User: The target is a DNA packaging protein, or possibly one domain of it: MLTLELEEVKNRLRVDHDFDDDEILGLIQASEQEIQGAVSGYGKANTFYKGNALYNLAVINQVGHHYENRSITSQFAKHNVAPSSLALIQSLRGAYALWKSEGSNIE
The starting binder is an antibody Fv: VH: EVQLVQSGAEVKKPGSSVKVSCKASGGTFRYYLISWVRQAPGQGLEWMGGIIPILGTTNYAQKFQGRVTITADESTSTAYMELSSLRSEDTAVYYCARQSVVGVRSSDNASSWGQGTLVTVSS VL: NFMLTQPHSVSESPGKTVTISCTRSSGSIEFYDVYWYQQRPGSAPTTVIYRDDQRPSGVPDRFSGSIDSSSNSASLTISGLKTEDEADYYCQSNDLDFKYVVFGGGTKLTVL

Predicted structure:
Amino acid sequence: MLTLELEEVKNRLRVDHDFDDDEILGLIQASEQEIQGAVSGYGKANTFYKGNALYNLAVINQVGHHYENRSITSQFAKHNVAPSSLALIQSLRGAYALWKSEGSNIE
Amino acid sequence: EVQLVQSGAEVKKPGSSVKVSCKASGGTFRYYLISWVRQAPGQGLEWMGGIIPILGTTNYAQKFQGRVTITADESTSTAYMELSSLRSEDTAVYYCARQSVVGVRSSDNASSWGQGTLVTVSS
Amino acid sequence: NFMLTQPHSVSESPGKTVTISCTRSSGSIEFYDVYWYQQRPGSAPTTVIYRDDQRPSGVPDRFSGSIDSSSNSASLTISGLKTEDEADYYCQSNDLDFKYVVFGGGTKLTVL
């Protein structure tokens, strides 16, 4: 299930056509799995990610990384995680730890 | 419980500047949008801008771009809003508000408002 | 950027139910959190709903929030109206990274 709106992602990537919509939707889903996997594990903390600005930016950066590396003349992506996403992932891990501690300590 | 405590009311002359402070008592600003919102007499809430310390970003509403400066000091959990070139139509109550930009489980950490600071601009 | 549109005023009798709408002009509302604030005369706003449908501690369960994707709107519903509910109500939302934060124009609730 996507947590980011396709048209907003396209706007942030400055994609002004519809030819790549299906590809971008697939990249959003893949990038959400990558970022969540690096932070909490995929599908484990859905309420942490909705409306989360750190997460939204990390996913958008990751989609942009994959989209830029999709060129017909390009052989393959050079990195699984964009360098700009690594700092956000570290910040997300800190925020996730706090979020978990709020839930664990509220009994 | 996080309380946002703002500096006191001010009376200013046209053309001057005002700087309002907002301190989070018992809380932090790191994972929050700290917004400044004003309300002229009899009017609605108007967003002026906000700062997100963890992202290092500051954004201003178009109407205030060039006149407003928003800063935050994480070590003291205090945010500041400075509005320059004051006019009589800037007479309003100025609120700070914080809103989590990450996930929260406790309602106390989701959103809170300061008590407001009346700024009166008169000749 | 986008706008949030609310009715200017609503009124209803004590004990009845009122719904205040908040329509987002662009972007699908379901992807962004909606907050609702209550403001009594002379007081600072207080949060009555956060993140679409969550109630802060101390807010009665007769306050509820909802999202309708088909109309691209949020709603604040107050059941069992009391005279103390008479106030201005504002919705608020944002874009993905809070570059734009928008308040609705406000709704004056009168309890007759």
């Amino acid at each position: 299930m996507l947590t980011l709106e396709l048209e907003e992602v396209k706007n942030r990537l400055r994609v002004d056509h519809d030819f790549d919509d299906d590809e971008i939707l697939g990249l959003i889903q893949a990038s959400e799995q990558e970022i969540q996997g690096a932070v909490s594990g995929y599908g484990k903390a859905n309420t942490f990610y909705k409306g989360n600005a750190l997460y939204n930016l990390a996913v958008i950066n990751q989609v942009g990384h994959h989209y830029e590396n999709r060129s017909i003349t390009s052989q393959f992506a050079k990195h699984n995680v964009a360098p700009s996403s690594l700092a956000l992932i570290q910040s997300l891990r800190g925020a996730y730890a706090l979020w978990k501690s709020e839930g664990s300590n509220i009994e | 419980e996080v309380q946002l405590v703002q500096s006191g009311a001010e009376v200013k002359k046209p053309g001057s500047s005002v700087k309002v402070s907002c301190k989070a008592s018992g809380g932090t600003f790191r994972y929050y949008l700290i917004s400044w919102v004003r309300q002229a007499p009899g009017q609605g809430l108007e967003w002026m801008g906000g700062i997100i310390p963890i992202l290092g970003t500051t954004n201003y509403a178009q109407k205030f771009q060039g006149r407003v400066t928003i800063t935050a000091d994480e070590s003291t959990s205090t945010a500041y809003m400075e509005l320059s070139s004051l006019r009589s139509e800037d007479t309003a109550v100025y609120y700070c508000a914080r809103q989590s930009v990450v996930g929260v489980r406790s309602s106390d950490n989701a959103s809170s408002w300061g008590q407001g600071t009346l700024v009166t601009v008169s000749s | 950027n986008f706008m949030l549109t609310q009715p200017h005023s609503v009124s209803e009798s004590p004990g009845k139910t009122v719904t205040i709408s908040c329509t987002r002009s662009s972007g699908s509302i379901e992807f962004y959190d909606v907050y609702w604030y209550q403001q009594r005369p002379g007081s600072a706003p207080t949060t009555v709903i956060y993140r679409d449908d969550q109630r802060p501690s101390g807010v009665p369960d007769r306050f509820s929030g909802s999202i309708d994707s088909s109309s691209n709107s949020a709603s604040l519903t107050i059941s069992g109206l009391k005279t103390e509910d008479e106030a201005d109500y504002y919705c608020q939302s944002n874009d993905l990274d809070f570059k734009y934060v928008v308040f609705g124009g406000g709704t004056k609730l009168t309890v007759l």
What is the site like?

Advisor: It combines helical residues, including E8, R12, F48, A53 and L54, with loop residues L2 to E5 and K50 to N52. The complexes are computer models, so every structure and outcome is predicted rather than measured.

H: and L: mark the binder's heavy and light chains, each numbered sequentially; target residues have no prefix. Each candidate is compared with the reference, the best design so far.

User: What do H:V101→F, H:V102→E and L:D52→W do?

Advisor: They are predicted to destabilize the complex greatly. In the reference, the CDR-H3 valines touch N52, A53, L54 and A95, while L:D52 in CDR-L2 forms a salt bridge with K50. The candidate has no reliable pose, so buried charge and a lost bridge are only possible causes.

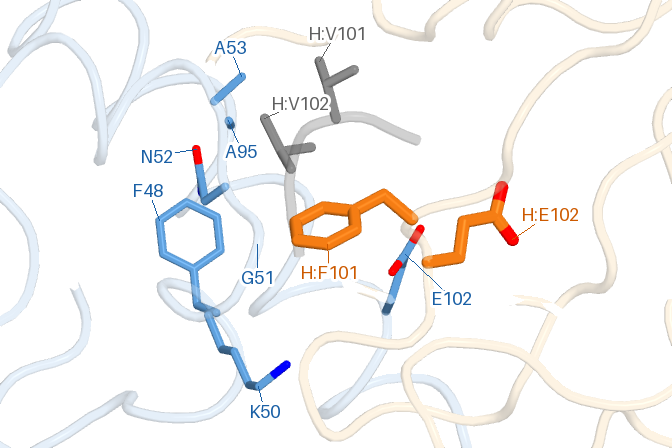
H:V101→F and H:V102→E overlaid on the reference pose near N52, A53 and A95, with old side chains gray, new ones orange and target residues blue. Throughout, dashed lines are the polar contacts of just the one model drawn; the text counts only contacts that most of the models share.

User: And H:R105→F, H:N109→Y and L:L96→Y?

Advisor: Strong destabilization is predicted. Both CDR-H3 residues originally hydrogen-bond to E102, and L:L96 in CDR-L3 nestles against L4, E8 and N56. The rings may fit poorly, but their placement is uncertain.

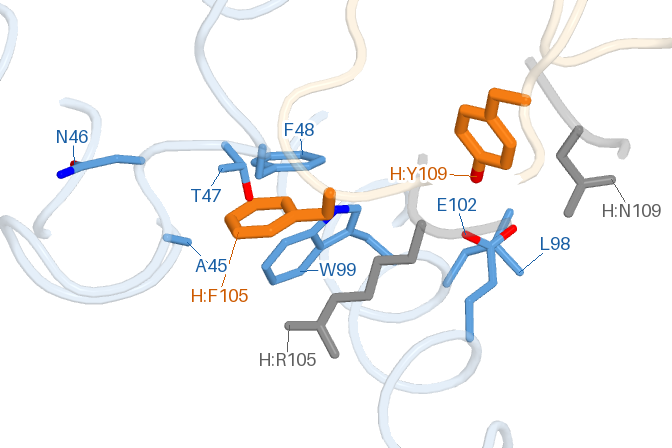
H:R105→F and H:N109→Y overlaid on the reference pose near W99 and E102.

User: What about H:V102→P, L:G27→E and L:F98→I?

Advisor: These are predicted to destabilize the complex severely, leaving no dependable pose. Packing by H:V102 on L54 and L:F98 on A53 may suffer, and the new CDR-L1 glutamate could repel E5.

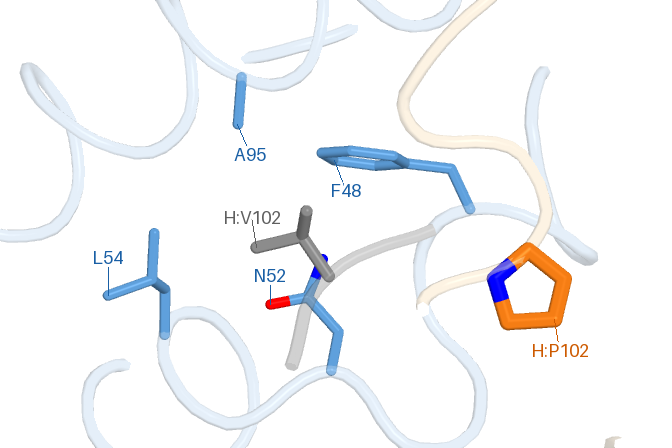
H:V102→P overlaid on the reference pose near N52, L54 and A95.

User: H:V104→G, H:R105→K and L:F31→Y?

Advisor: The prediction is destabilization. Tyrosine keeps the CDR-L1 contacts with T3, L4 and E5. Lysine, however, only grazes the target where arginine lies against W99, E102 and G103, and the hydrogen bonds to E102 disappear, which may contribute.

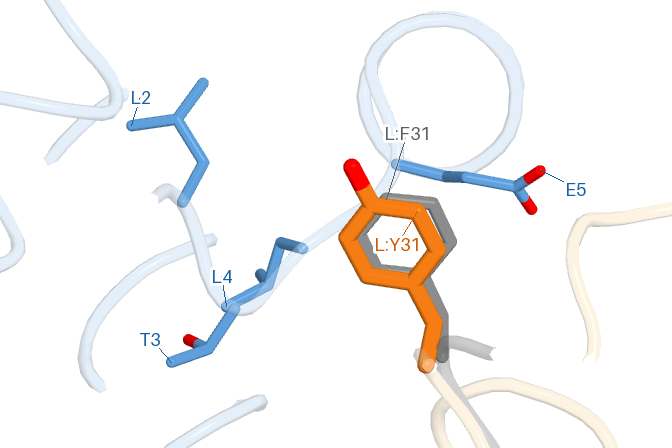
L:F31→Y beside T3, L4 and E5.

User: How about H:V104→G, H:R105→P and L:D97→L?

Advisor: Together they are predicted to stabilize the complex, and this becomes the reference. Glycine gains a backbone hydrogen bond with T47, and proline retains contact with W99, although the bonds to E102 go. In CDR-L3, leucine trades a salt bridge with R12 for packing against R12, N56, L57 and I60. That patch may suit a hydrophobic side chain, but no swap is isolated.

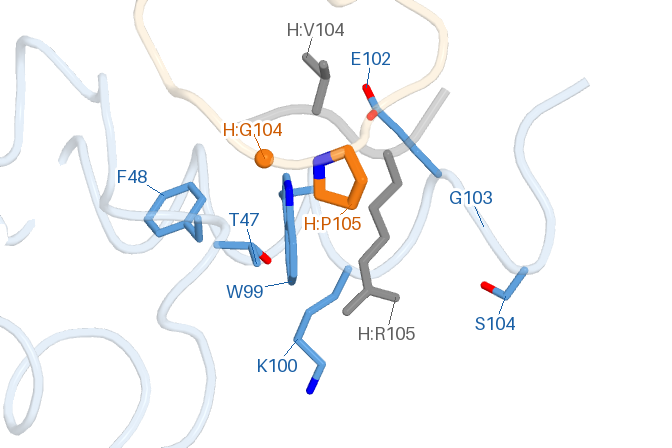
H:R105→P and H:V104→G near T47, W99 and E102.

User: What follows from H:L55→I, L:F31→T and L:Y32→N?

Advisor: A large predicted destabilization, with no trustworthy pose. In the reference, H:L55 in CDR-H2 touches L54, L:F31 covers T3 to E5, and L:Y32 hydrogen-bonds to E5, E8 and K50. Removing both rings plausibly strips away important contact surface.

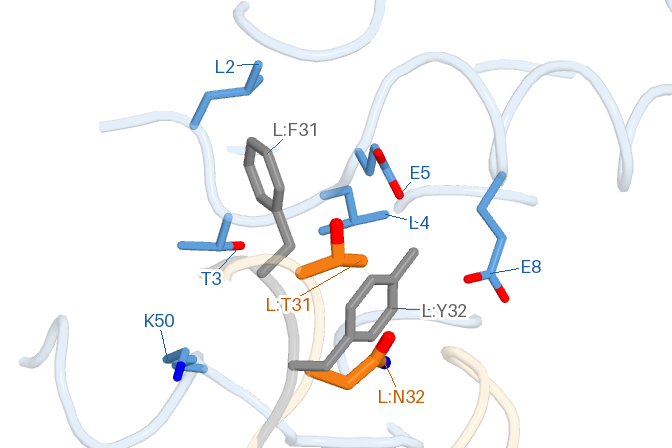
L:F31→T and L:Y32→N overlaid on the reference pose near L4, E5 and E8.

User: And L:L96→F alone?

Advisor: It is predicted to destabilize the complex. Phenylalanine reaches R12 and I60 but loses leucine's backbone hydrogen bonds to E8 and N56, while L:Y32 and L:L97 also lose contacts. The larger ring seems to crowd its neighbors.

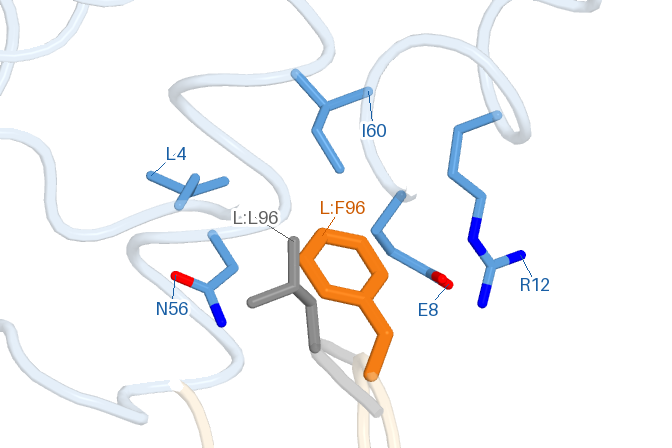
L:L96→F among L4, E8, R12, N56 and I60.

User: L:F31→S?

Advisor: This swap is predicted to destabilize the complex sharply. No pose is reliable, but small, polar serine probably cannot replace the ring lying across T3, L4 and E5.

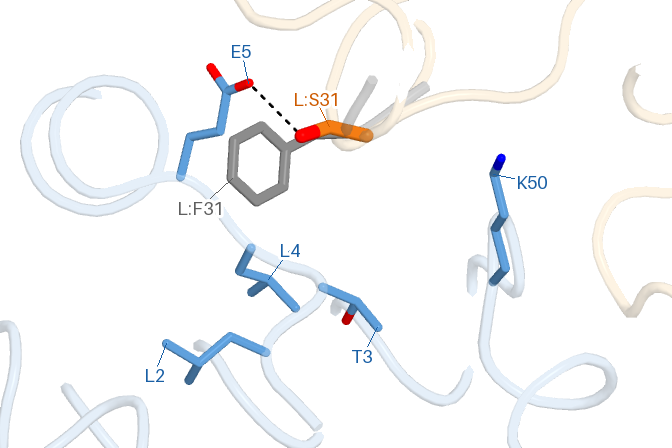
L:F31→S beside T3, L4 and E5.

User: What does H:V101→I do?

Advisor: Predicted stability is about unchanged, so the reference stays. Both residues touch A53 and share a backbone hydrogen bond with it; the extra carbon apparently adds little.

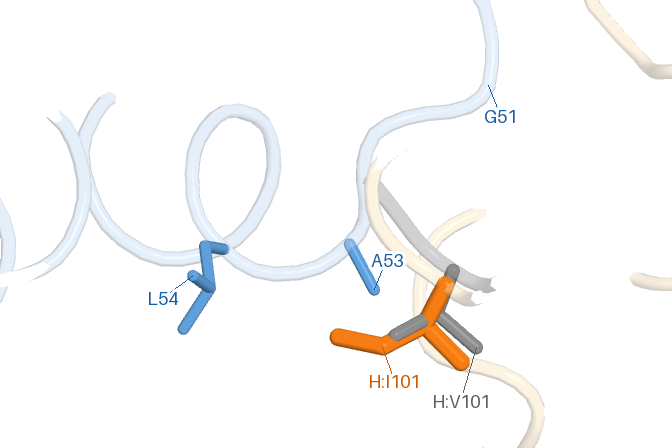
H:V101→I beside G51, A53 and L54.

User: And H:S107→F?

Advisor: It is predicted to destabilize the complex greatly. This CDR-H3 serine only brushes E102, whereas phenylalanine rests against L98 and W99. Elsewhere, L:Y32 loses its backbone bond to K50, but the contacts hardly explain so large an effect.

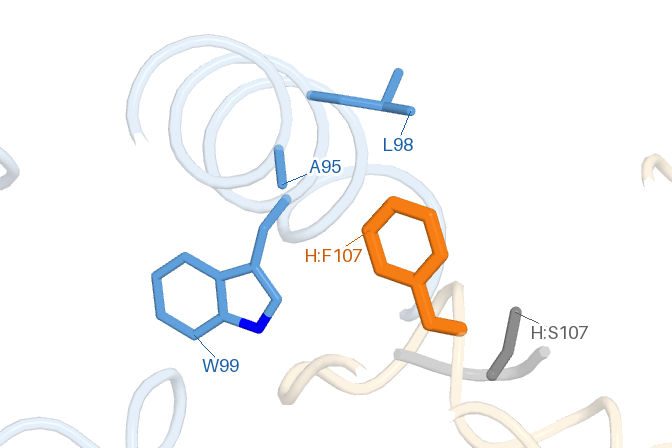
H:S107→F near L98 and W99, with the reference overlaid on the new pose.

User: H:S106→H?

Advisor: Severe destabilization is predicted here too. The serine merely skims E102 and the candidate cannot be placed reliably, so the cause is unclear.

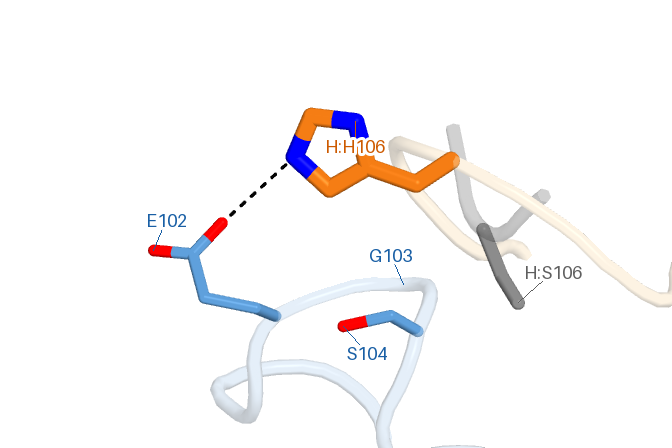
H:S106→H near E102, G103 and S104.

User: What about L:D33→N?

Advisor: It is predicted to stabilize the complex and is carried forward. This CDR-L1 position gives up a salt bridge with K50 for faint contact with K50 and G51, which does not explain the gain. Perhaps a neutral amide sheds water more cheaply while L:D52 still pairs with K50.

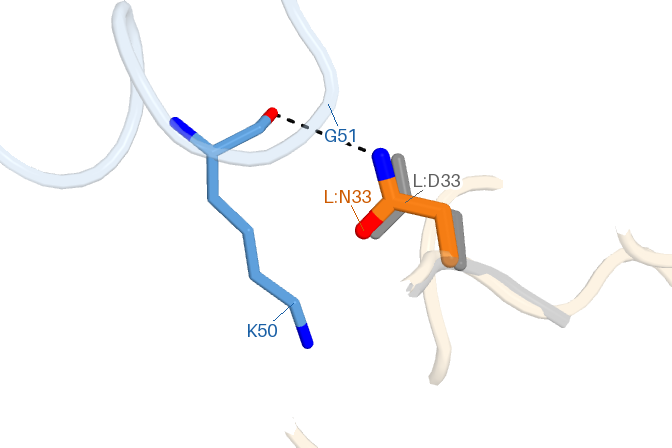
L:D33→N beside K50 and G51.

User: And H:G103→P, L:E30→G and L:L96→H?

Advisor: Stabilization is predicted, making this the reference. Proline exchanges a backbone bond with F48 for packing against F48 and N52, while L:G30 preserves the backbone bond to K50. Histidine keeps leucine's contacts and adds a hydrogen bond to the backbone of E5. These gains may outweigh losses such as H:P105 leaving W99, though the credit cannot be divided.

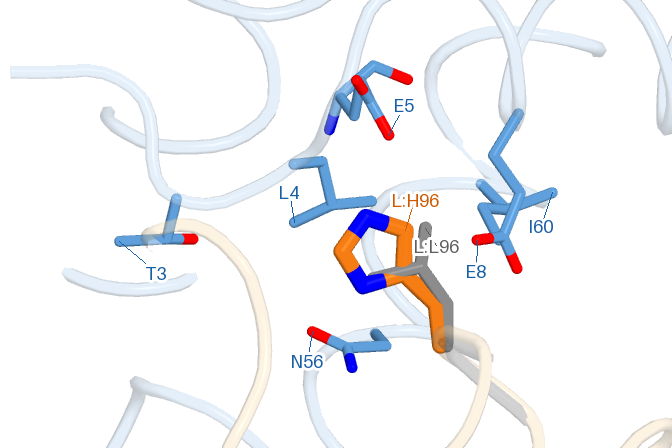
L:L96→H among L4, E5, E8 and N56.

User: How does H:D108→I fare?

Advisor: It is predicted to destabilize the complex. Neither residue contacts the target steadily, so the effect may be indirect, perhaps through the shape of CDR-H3. Contacts elsewhere are both gained and lost.

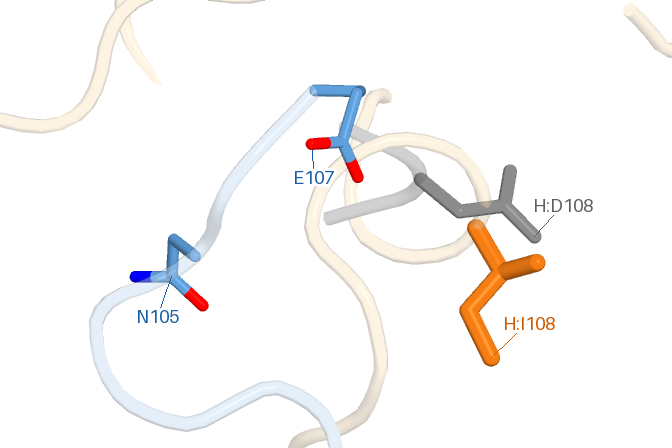
H:D108→I with target residues N105 and E107.

User: H:V101→F, L:N33→Y and L:L97→W?

Advisor: These are predicted to destabilize the complex strongly. The pose shifts and none of the new rings makes lasting contact, so H:101 loses A53 and L:97 loses the patch around L57. Excess bulk is a plausible cause.

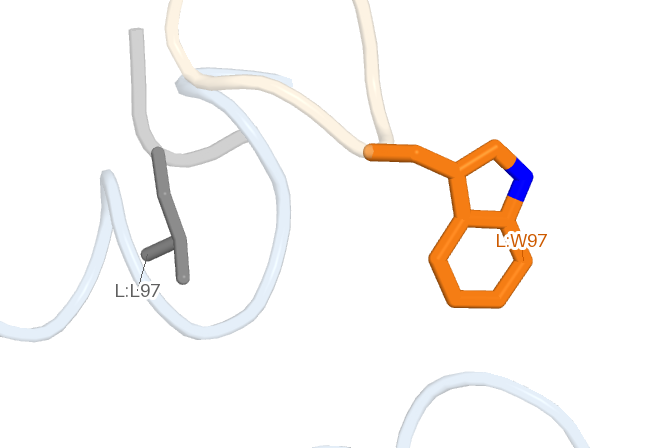
L:L97→W with the reference overlaid on the new pose and no target residue close enough to draw.

User: What about H:D108→N?

Advisor: Predicted stability stays about level, and aspartate is retained. Neither residue engages the target steadily. Given the isoleucine result, polarity or shape seems to matter more here than charge.

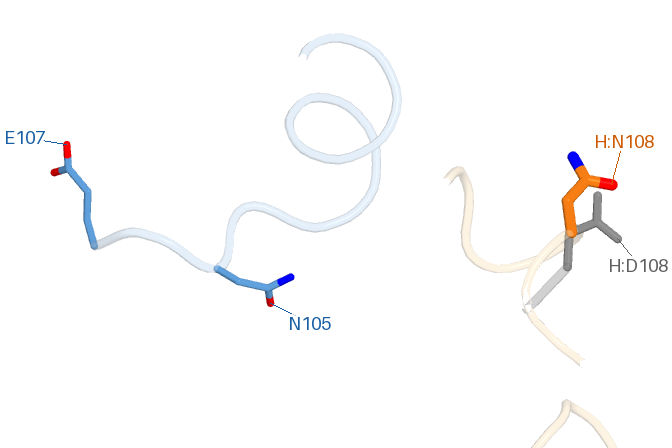
H:D108→N with target residues N105 and E107.

User: And L:G27→F?

Advisor: Essentially no change in stability is predicted, so glycine stays. Where glycine only grazes E5, the ring meets E5, E7 and E8. However, L:Y32 loses its hydrogen bond to E5 and L:D95 its packing against E8, possibly cancelling the gain.

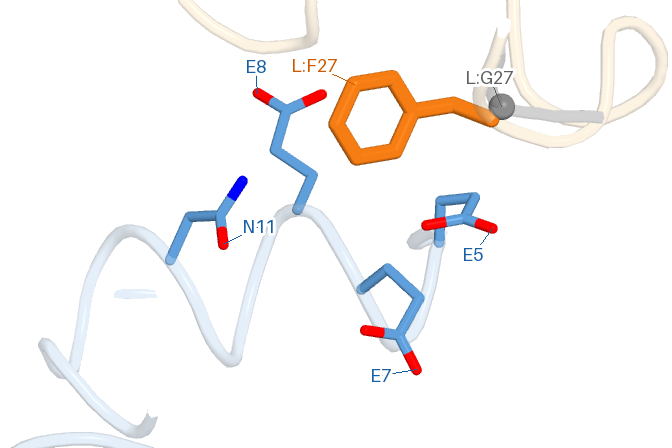
L:G27→F beside E5, E7 and E8.

User: Which design is best overall?

Advisor: The one carrying H:G103→P, H:V104→G, H:R105→P, L:E30→G, L:D33→N, L:L96→H and L:D97→L. Its complex is predicted to be far more stable than the starting one, with a confidently modelled interface.

Its sequence is: VH: EVQLVQSGAEVKKPGSSVKVSCKASGGTFRYYLISWVRQAPGQGLEWMGGIIPILGTTNYAQKFQGRVTITADESTSTAYMELSSLRSEDTAVYYCARQSVVPGPSSDNASSWGQGTLVTVSS VL: NFMLTQPHSVSESPGKTVTISCTRSSGSIGFYNVYWYQQRPGSAPTTVIYRDDQRPSGVPDRFSGSIDSSSNSASLTISGLKTEDEADYYCQSNDHLFKYVVFGGGTKLTVL

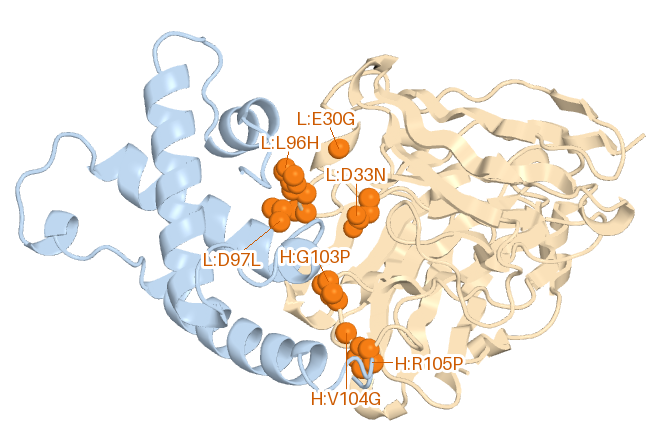
The whole final complex, with the target pale blue, the binder pale orange and side chains that differ from the start as orange spheres.

User: So what does this target want from a binder?

Advisor: On the light chain, the predictions favor an aromatic ring at L:31 across L2 to E5, with L:Y32 hydrogen-bonding to E5 and E8. Near K50, they prefer a neutral amide at L:33, with L:D52 supplying the salt bridge. Hydrogen-bonding histidine at L:96 and hydrophobic leucine at L:97 suit the surface around N56, though each is supported only in combination.

On the heavy chain, the favored design places aliphatic residues at H:54, H:55, H:101 and H:102 against A53 and L54, and proline at H:103 against F48. The predictions also favor keeping serines at H:106 and H:107 and a polar residue at H:108.

They disfavor serine at L:31, phenylalanine at L:96 and adding several bulky rings at once. Extra contact alone does not ensure a predicted gain, especially when existing hydrogen bonds are lost.